A nanobody against ribulose-phosphate 3-epimerase

Our target was ribulose-phosphate 3-epimerase, with this sequence: MNKFIAPSLLAADFGNLQRDIEMINKSEADWFHIDVMDGVFVPNISFGMPVIKAIKKHAKKTLDVHLMIVDPDRFIEDFKNVGADILTVHYEACPHLHRTIQAIKAQGMKAGVSLNPHTPIAVLEDIITDLDLVLLMSVNPGFGGQSFIENTYKKVEQEQLKALIEFSSSNALIEVDGGVTDENIEKLSKVGVDAFVAGNFVFKSKNPLKTISDLKKLAIG

Our starting binder was this nanobody: QVQLVESGGGSVQPGESLRLSCQASGRSVSDMYMAWYRQAPGKQRELVARIYGTGYTKYGDSAWGRFTISRDNTRNTVYLQMTSLNVEDTAVYYCNGVGPSEGLPGRIENYWGRGTQVTVSS

Predicted starting complex, target first:
């Protein structure tokens, strides 16, 4: 089973973004994780289209775009045009989720759905076969440095997300965002997580390339 | 040890109805995703009906509009109510349960019953 390391550019040095992108390009990481926050769905604002377009110019790996915004239908084509490869919307922001997922796929992107920590996986039962990715938040969206990692184990093991995917014959991958470190990635991988978002653990380490390599080794087992 | 035992099969004429039962033991049907599959002679096993944890149901093309899956947690049983049967419905019907492995994190177990024969003929 392939395991994907996705460093979060939210934790990068925005004054030296090209340098950090080139570091990720050289690393064993698989995806660039890109968090878009609008200040309404979450209490912070991050960055949008001009920054993502600049990232696309230098990035040589998959752009894994996570939208923490209200009414994301407004921008699906725009995110495709600036280079998103995977576009993930929050269940809680999409009253017409099936329509939103189909619109993402119609643009040629992989479609993902994110769940806030308290939203049960059961909400995905009727849509799981249409998804390429389920993103589990291990922290409240918009807040860095917190961890609900035990809630992630709950969703995968106790609420049986992996069983739901297999039962439905879905191809969806499981991604986790929030609190991923070398201390938990191996267990997360064993319980069925496929993709691992890591921010400060990578960018604040002494040797980010080695940190990414070590995370990859632990995820693969 | 999880076991699934089907019953209610038999021989009927076209247009008639049957109700299949799947009795689970060793684990609650509420702790598994439950389904019915069937396999006709010379054909691959195909999905008939699924029931999810919330009670959401999904049907294979051949079952649409004629069959109903339901679950009784008190009796630990899943049912398949079949109506308007025709000769193409002749098959062995299998109960399926999918859930996490006991004691092995990340492993998913697929449980199957032995099957019950349904024969539809004039």
């Amino acid at each position: 089973m392939n395991k994907f390391i996705a460093p979060s550019l939210l934790a990068a040095d925005f004054g030296n973004l090209q340098r950090d992108i080139e570091m990720i390009n050289k690393s064993e990481a698989d995806w660039f994780h890109i968090d878009v926050m609008d200040g309404v769905f979450v209490p912070n604002i991050s960055f949008g289209m001009p920054v993502i377009k600049a990232i696309k110019k230098h990035a040589k790996k998959t752009l894994d775009v996570h939208l923490m915004i209200v009414d994301p239908d407004r921008f699906i084509e725009d995110f495709k045009n600036v280079g998103a490869d995977i576009l993930t919307v929050h269940y809680e922001a999409c009253p017409h989720l099936h329509r939103t997922i189909q619109a993402i796929k119609a643009q040629g992107m992989k479609a993902g759905v994110s769940l806030n920590p308290h939203t049960p996986i059961a909400v995905l039962e009727d849509i799981i076969t249409d998804l390429d990715l389920v993103l589990l938040m291990s922290v409240n969206p918009g807040f860095g440095g917190q961890s609900f990692i035990e809630n992630t184990y709950k969703k995968v093991e106790q609420e049986q997300l992996k069983a739901l995917i297999e039962f439905s014959s879905s191809n969806a991958l499981i991604e986790v965002d929030g609190g991923v470190t070398d201390e938990n990635i191996e267990k997360l991988s064993k319980v069925g997580v496929d993709a691992f978002v890591a921010g400060n653990f990578v960018f604040k380490s002494k040797n980010p390339l080695k940190t990414i390599s070590d995370l990859k080794k632990l995820a693969i087992g | 040890q999880v076991q699934l035992v089907e019953s209610g099969g038999g021989s009927v004429q076209p247009g008639e109805s049957l109700r299949l039962s799947c009795q689970a033991s060793g684990r609650s049907v509420s702790d598994m995703y439950m389904a019915w599959y069937r396999q006709a002679p010379g054909k691959q096993r195909e999905l008939v009906a699924r029931i999810y944890g919330t009670g959401y149901t999904k049907y294979g093309d051949s079952a649409w509009g004629r069959f109903t899956i339901s679950r009784d947690n008190t009796r630990n049983t899943v049912y398949l109510q079949m109506t308007s049967l025709n000769v193409e419905d002749t098959a062995v019907y299998y109960c399926n349960g999918v859930g996490p492995s006991e004691g092995l994190p990340g492993r998913i177990e697929n449980y199957w019953g032995r099957g019950t024969q349904v024969t539809v003929s004039s």

The site was mostly helical. One side offered the target's acidic E125 and D126, and the other ran from Q160 to S169, including the nonpolar A163, L164 and F167. The nanobody reached it with all three CDR loops. Numbering is sequential along each chain, not by an antibody scheme.

Every structure and every effect on binding here was computed, not measured. Each mutant was built on, and compared with, the best design so far, which I'll call the template.

1. We began with R50E/K58R in CDR2. The binder's R50 lay against the target's F167 and S168 and hydrogen-bonded to the F167 backbone, while K58 only grazed T129. Given these mutations, the mutant was expected to fall short of the template in binding. No reliable pose emerged. Glutamate cannot donate arginine's hydrogen bond, a plausible cause, though the two changes were not separated.

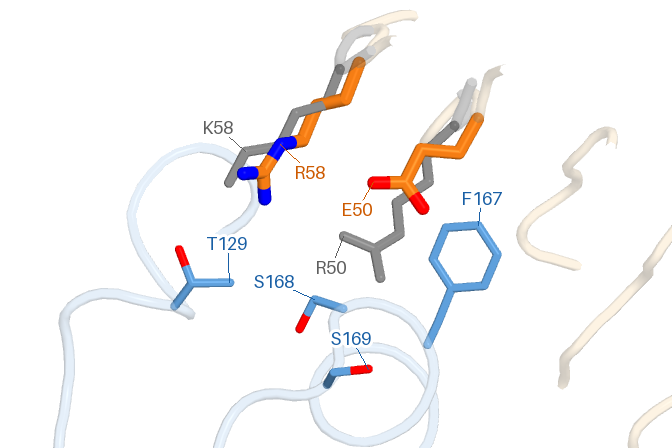
R50E/K58R near T129, F167, S168 and S169, with old side chains in gray, new ones in orange and target residues in blue. Here and below, any dashes link polar atoms that lie close in one sampled model; only those that persist from model to model count as bonds in the text.

2. Next came D31N/Y33F in CDR1. D31 made a backbone hydrogen bond with the target's Q160, and Y33 rested on A163, L164 and F167. The model expected greatly diminished binding and could not place the nanobody with confidence. Both mutations look conservative, one removing a charge and the other a hydroxyl, and the old contacts do not tell us which mattered.

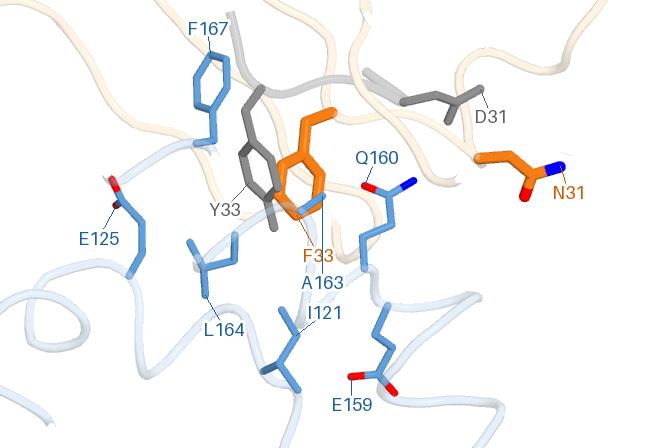
D31N/Y33F with target residues including Q160, A163, L164 and F167.

3. Y52W enlarged a CDR2 tyrosine that sat against the target's E125, L164 and F167 and hydrogen-bonded to S168. Owing to this mutation, the predicted complex weakened sharply, and its pose became uncertain. The bulkier indole may not fit between those residues, and it lacks the hydroxyl.

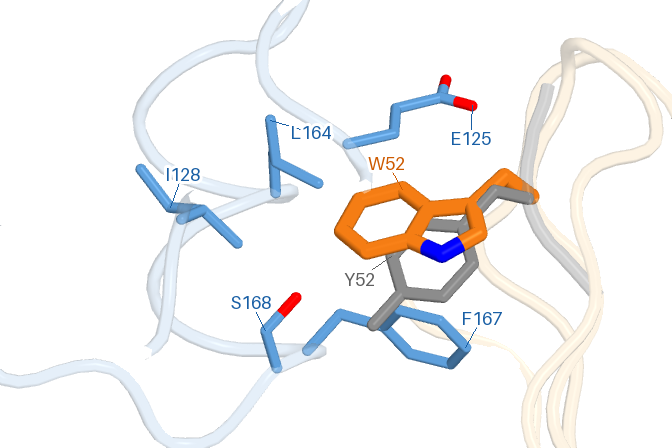
Y52W overlaid on the template's pose, with E125, I128, L164, F167 and S168.

4. Y52F kept that same ring, beside E125, L164 and F167, and removed only the hydroxyl, the likely partner of S168. Following this mutation, the nanobody was predicted to bind far more weakly, again without a dependable pose. Together with the tryptophan, this suggested that aromatic character was not enough, and that tyrosine's shape and polar tip suited this spot.

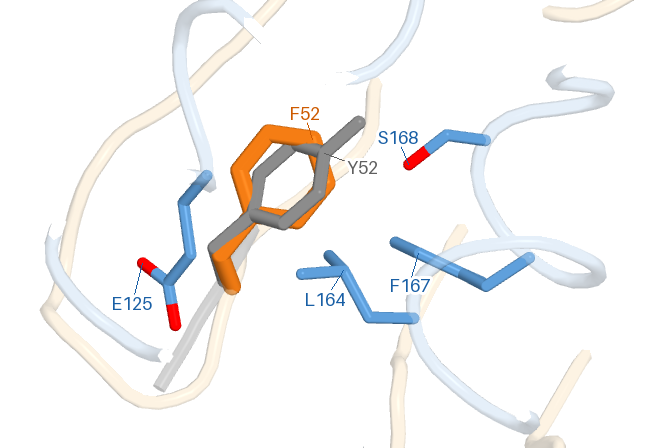
Y52F overlaid on the template's pose, with E125, L164, F167 and S168.

5. Y56N replaced the CDR2 tyrosine lying along the target's E125 and D126. For predicted binding, it was very harmful, and no trustworthy arrangement was found. Asparagine is polar but short, so it probably could not cover those acidic residues as the broad ring had.

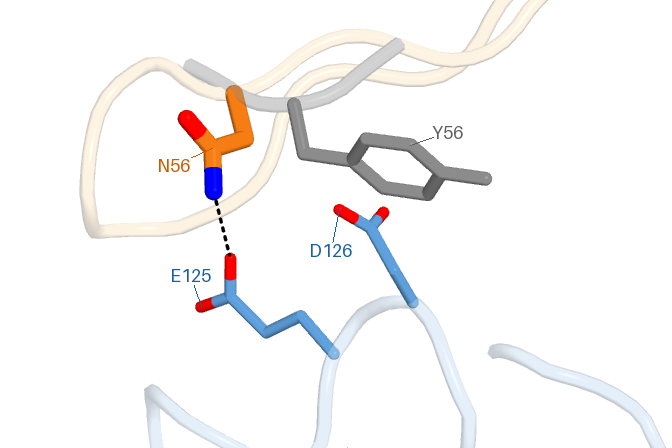
Y56N beside the target's E125 and D126.

6. G53L added a side chain in CDR2, where glycine had made a backbone hydrogen bond with the target's E125. This mutant was expected to surpass the template in binding. L53 leaned on Q160 and Y56 gained a hydrogen bond to D126, although the bonds from Y52 to S168 and from the T54 backbone to E125 disappeared. Leucine may have added contact surface or restrained a flexible loop. Evidently Y52's bond to S168 was not indispensable in itself. G53L was carried forward.

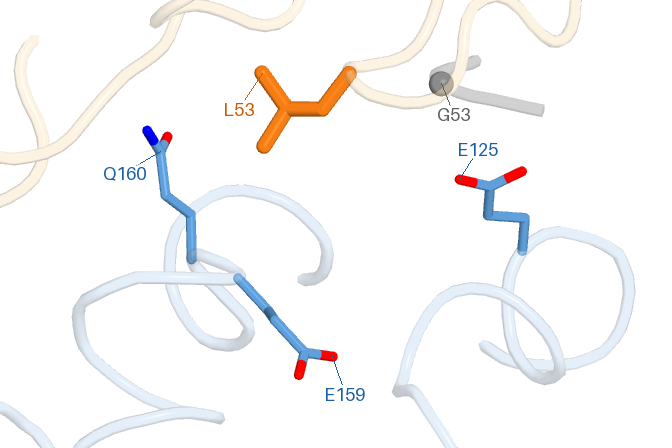
G53L with the target's E125, E159 and Q160.

7. G99R changed a CDR3 glycine that only brushed the target's Q160 and A163. Given this mutation, the model expected improved binding. Yet R99 itself merely skimmed A163. Elsewhere, hydrogen bonds formed from Y33 to Q160, R50 to S169 and Y52 to S168, while D31 and L53 lost their contacts with Q160, and Y56 its bond to D126. The benefit was perhaps indirect, through loop shape or a positive charge near an acidic surface. The template now carried G53L/G99R.

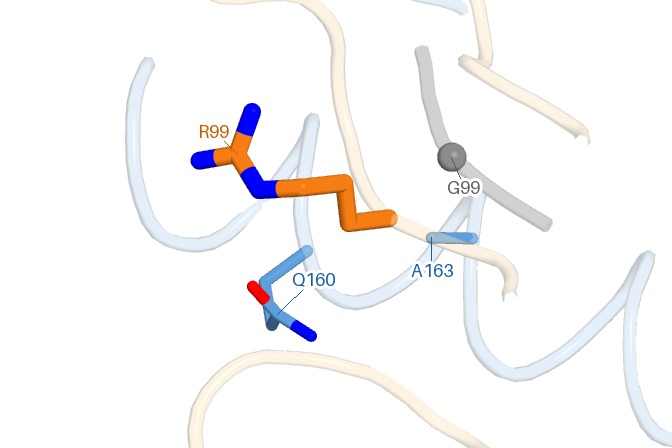
G99R near the target's Q160 and A163.

8. P105R placed another arginine in CDR3, where proline made glancing contact with the target's K155, E159, K190 and V191. Owing to this change, the modelled complex weakened greatly. R105 found no lasting partner, and the hydrogen bonds from Y33 to Q160 and from the L53 backbone to E125 were lost. Proline may have been holding the loop in shape, and the nearby lysines could have repelled arginine.

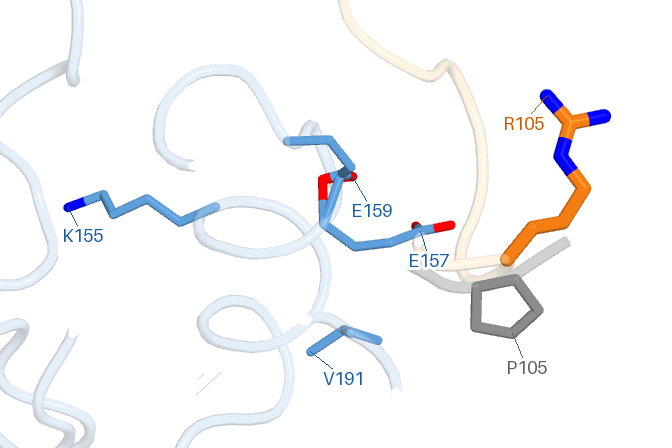
P105R with the target's K155, E157, E159 and V191.

9. M34I/P105W changed that same lightly engaged proline, along with a CDR1 methionine at the fringe of the target's F167. Following these mutations, the nanobody was predicted to bind more weakly. I34 stayed marginal, W105 settled against K155, K187 and V191, and P100 gained contact with A163, but Y33 lost its bond to Q160. The added contact did not pay. Losing proline's rigidity would fit both results at 105, though M34I may have contributed.

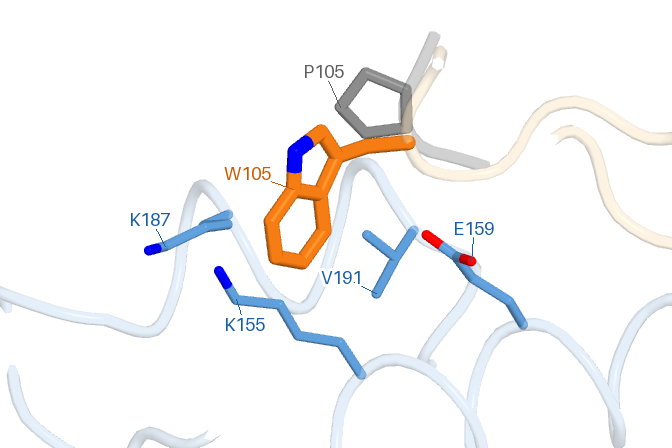
P105W with the target's K155, E159, K187 and V191.

10. Y33E/R50H altered both CDR1 and CDR2. In this template, Y33 covered the target's A163, L164 and F167 and hydrogen-bonded to Q160. R50 lay against F167 and S168, bonding to the F167 backbone and to S169. For predicted binding, the pair was severely harmful, leaving no convincing pose. Glutamate would bring charge onto a nonpolar patch and histidine lacks arginine's reach, so either could have been responsible.

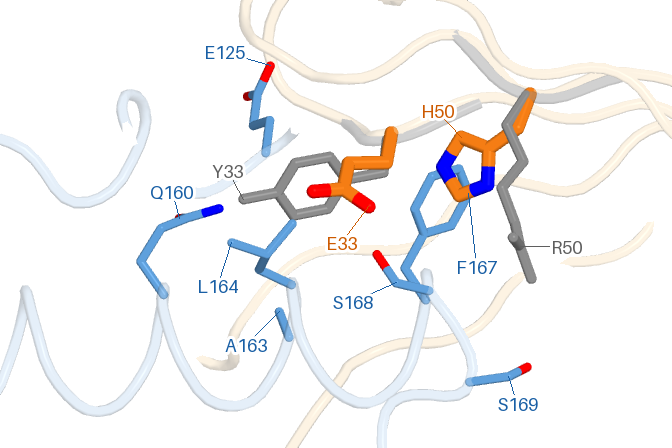
Y33E/R50H overlaid on the template's pose, with target residues including Q160, A163, L164, F167 and S169.

11. V98S swapped a CDR3 valine, in contact with the target's F167, for a small polar residue. This mutant was expected to fall far short of the template in binding, and its placement was unreliable. Serine presumably left a gap and put a hydroxyl where the phenyl ring had enjoyed a hydrocarbon neighbor.

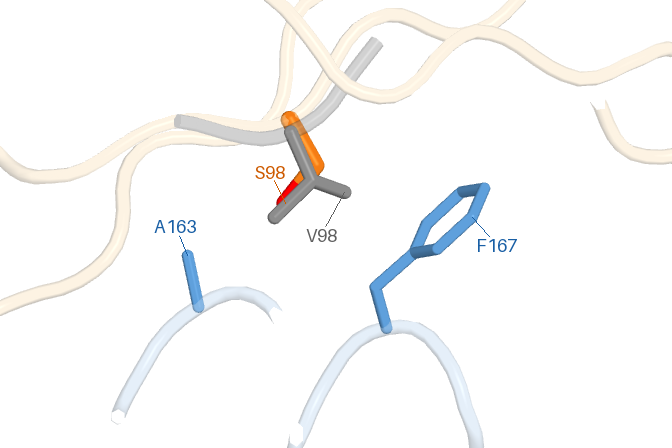
V98S beside the target's A163 and F167.

12. M34L/A35V changed adjacent CDR1 residues. M34 scarcely met the target's F167, whereas A35 sat directly against it. Given this pair, the model expected much diminished binding and offered no firm pose. Valine may have crowded F167 where only a methyl group fitted, but we cannot exclude an effect of L34.

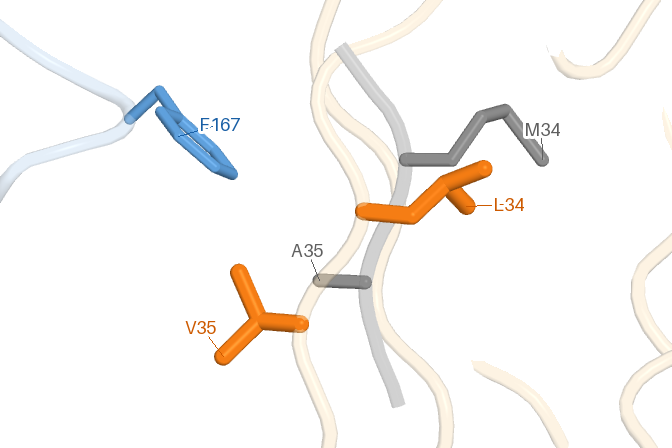
M34L/A35V next to the target's F167.

13. M34G/P100K removed the methionine side chain near the target's F167 and replaced a CDR3 proline resting on E159 and Q160. Owing to these mutations, the predicted complex weakened. G34 remained peripheral, while K100 lay against E157 and Q160 and made a backbone hydrogen bond to Q160. The contacts that had appeared with G99R vanished, and those it had displaced returned. That exchange does not clearly explain the result. Position 34 usually points into a nanobody's core, so glycine may have loosened the fold.

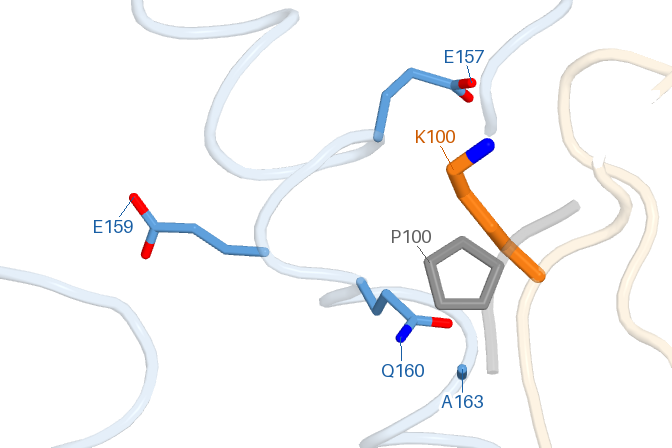
P100K with the target's E157, E159, Q160 and A163.

14. P100S/I108V changed that proline, on the target's E159 and Q160, and a CDR3 isoleucine lying across K162, A163 and E166. Following these mutations, the nanobody was predicted to bind more strongly. S100 touched Q160 and hydrogen-bonded to it through the backbone, and V108 kept isoleucine's partners. D31 regained its backbone bond to Q160 as Y33 lost its own bond there. Replacing proline frees a backbone NH, which may have helped, but K100 had also bonded to Q160, and neither mutation was tested alone. Both joined the template.

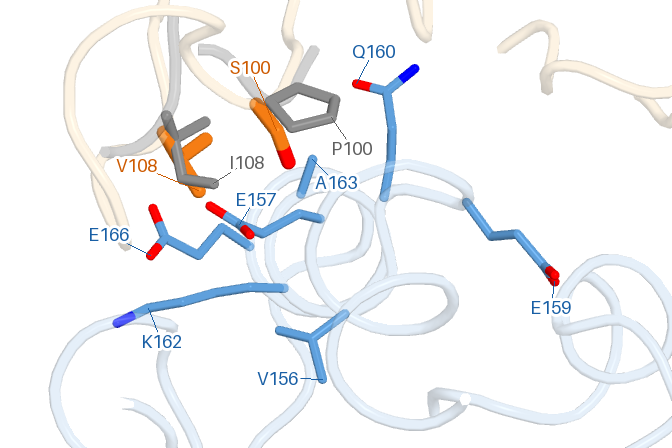
P100S/I108V with target residues including E159, Q160, K162, A163 and E166.

15. Y33L put an aliphatic side chain in place of the CDR1 ring covering the target's A163, L164 and F167. For predicted binding, it was very harmful, and no credible pose remained. Hydrophobicity alone was apparently insufficient. Since the phenylalanine and glutamate mutants had also fared badly, albeit alongside other mutations, the patch may favor the whole tyrosine, ring and hydroxyl together.

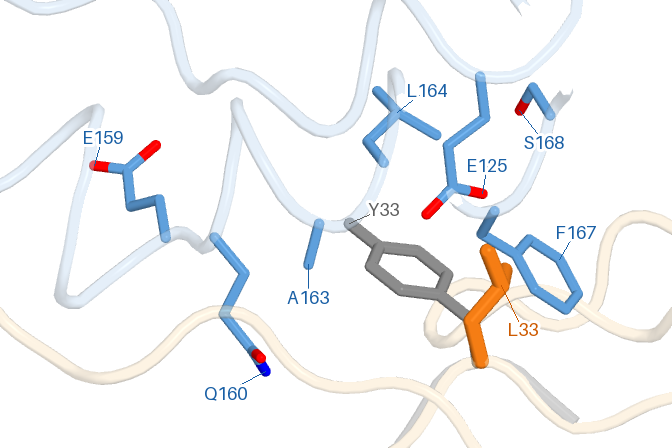
Y33L overlaid on the template's pose, with target residues including Q160, A163, L164 and F167.

The best design was therefore mutant 14, carrying G53L/G99R/P100S/I108V. It had a confidently modelled interface and was predicted to bind far better than the starting nanobody.

Its sequence was: QVQLVESGGGSVQPGESLRLSCQASGRSVSDMYMAWYRQAPGKQRELVARIYLTGYTKYGDSAWGRFTISRDNTRNTVYLQMTSLNVEDTAVYYCNGVRSSEGLPGRVENYWGRGTQVTVSS

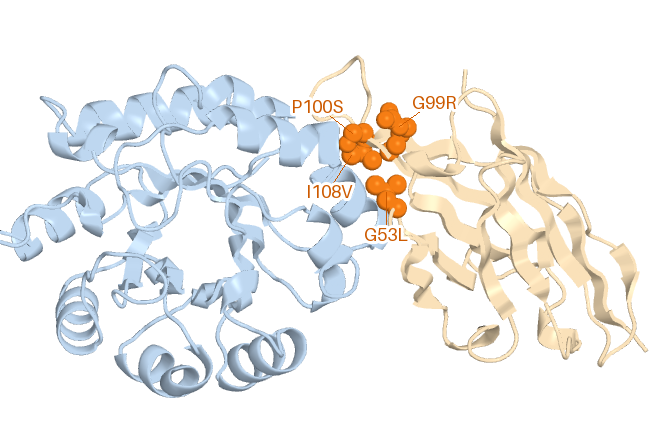
The whole final complex, with the target in pale blue, the binder in pale orange and side chains that differ from the start as orange spheres.

So what did this target want? The predictions favored a close fit around its F167, supplied by the binder's Y33, A35, R50, Y52 and V98. That meant tyrosines at 33 and 52, a nonpolar side chain at 98 and, on the evidence of paired mutations only, a small residue at 35 and a long hydrogen-bond donor at 50.

On the acidic side, the favored design laid the Y56 ring over the target's E125 and D126, with hydrogen bonds from T54 and the L53 backbone to E125 and from K58 to T129. On the other side, it bonded to Q160 through the backbone at 31 and 100 and covered K162, A163 and E166 with the aliphatic V108. The predictions also preferred leucine at 53 and arginine at 99 to the original glycines.

They argued against replacing the tyrosines at 33, 52 or 56, making 98 polar, or giving up P105, and no mutant that altered M34 came out ahead. The predicted gains came from changes around the rim, with the residues enclosing F167 left intact.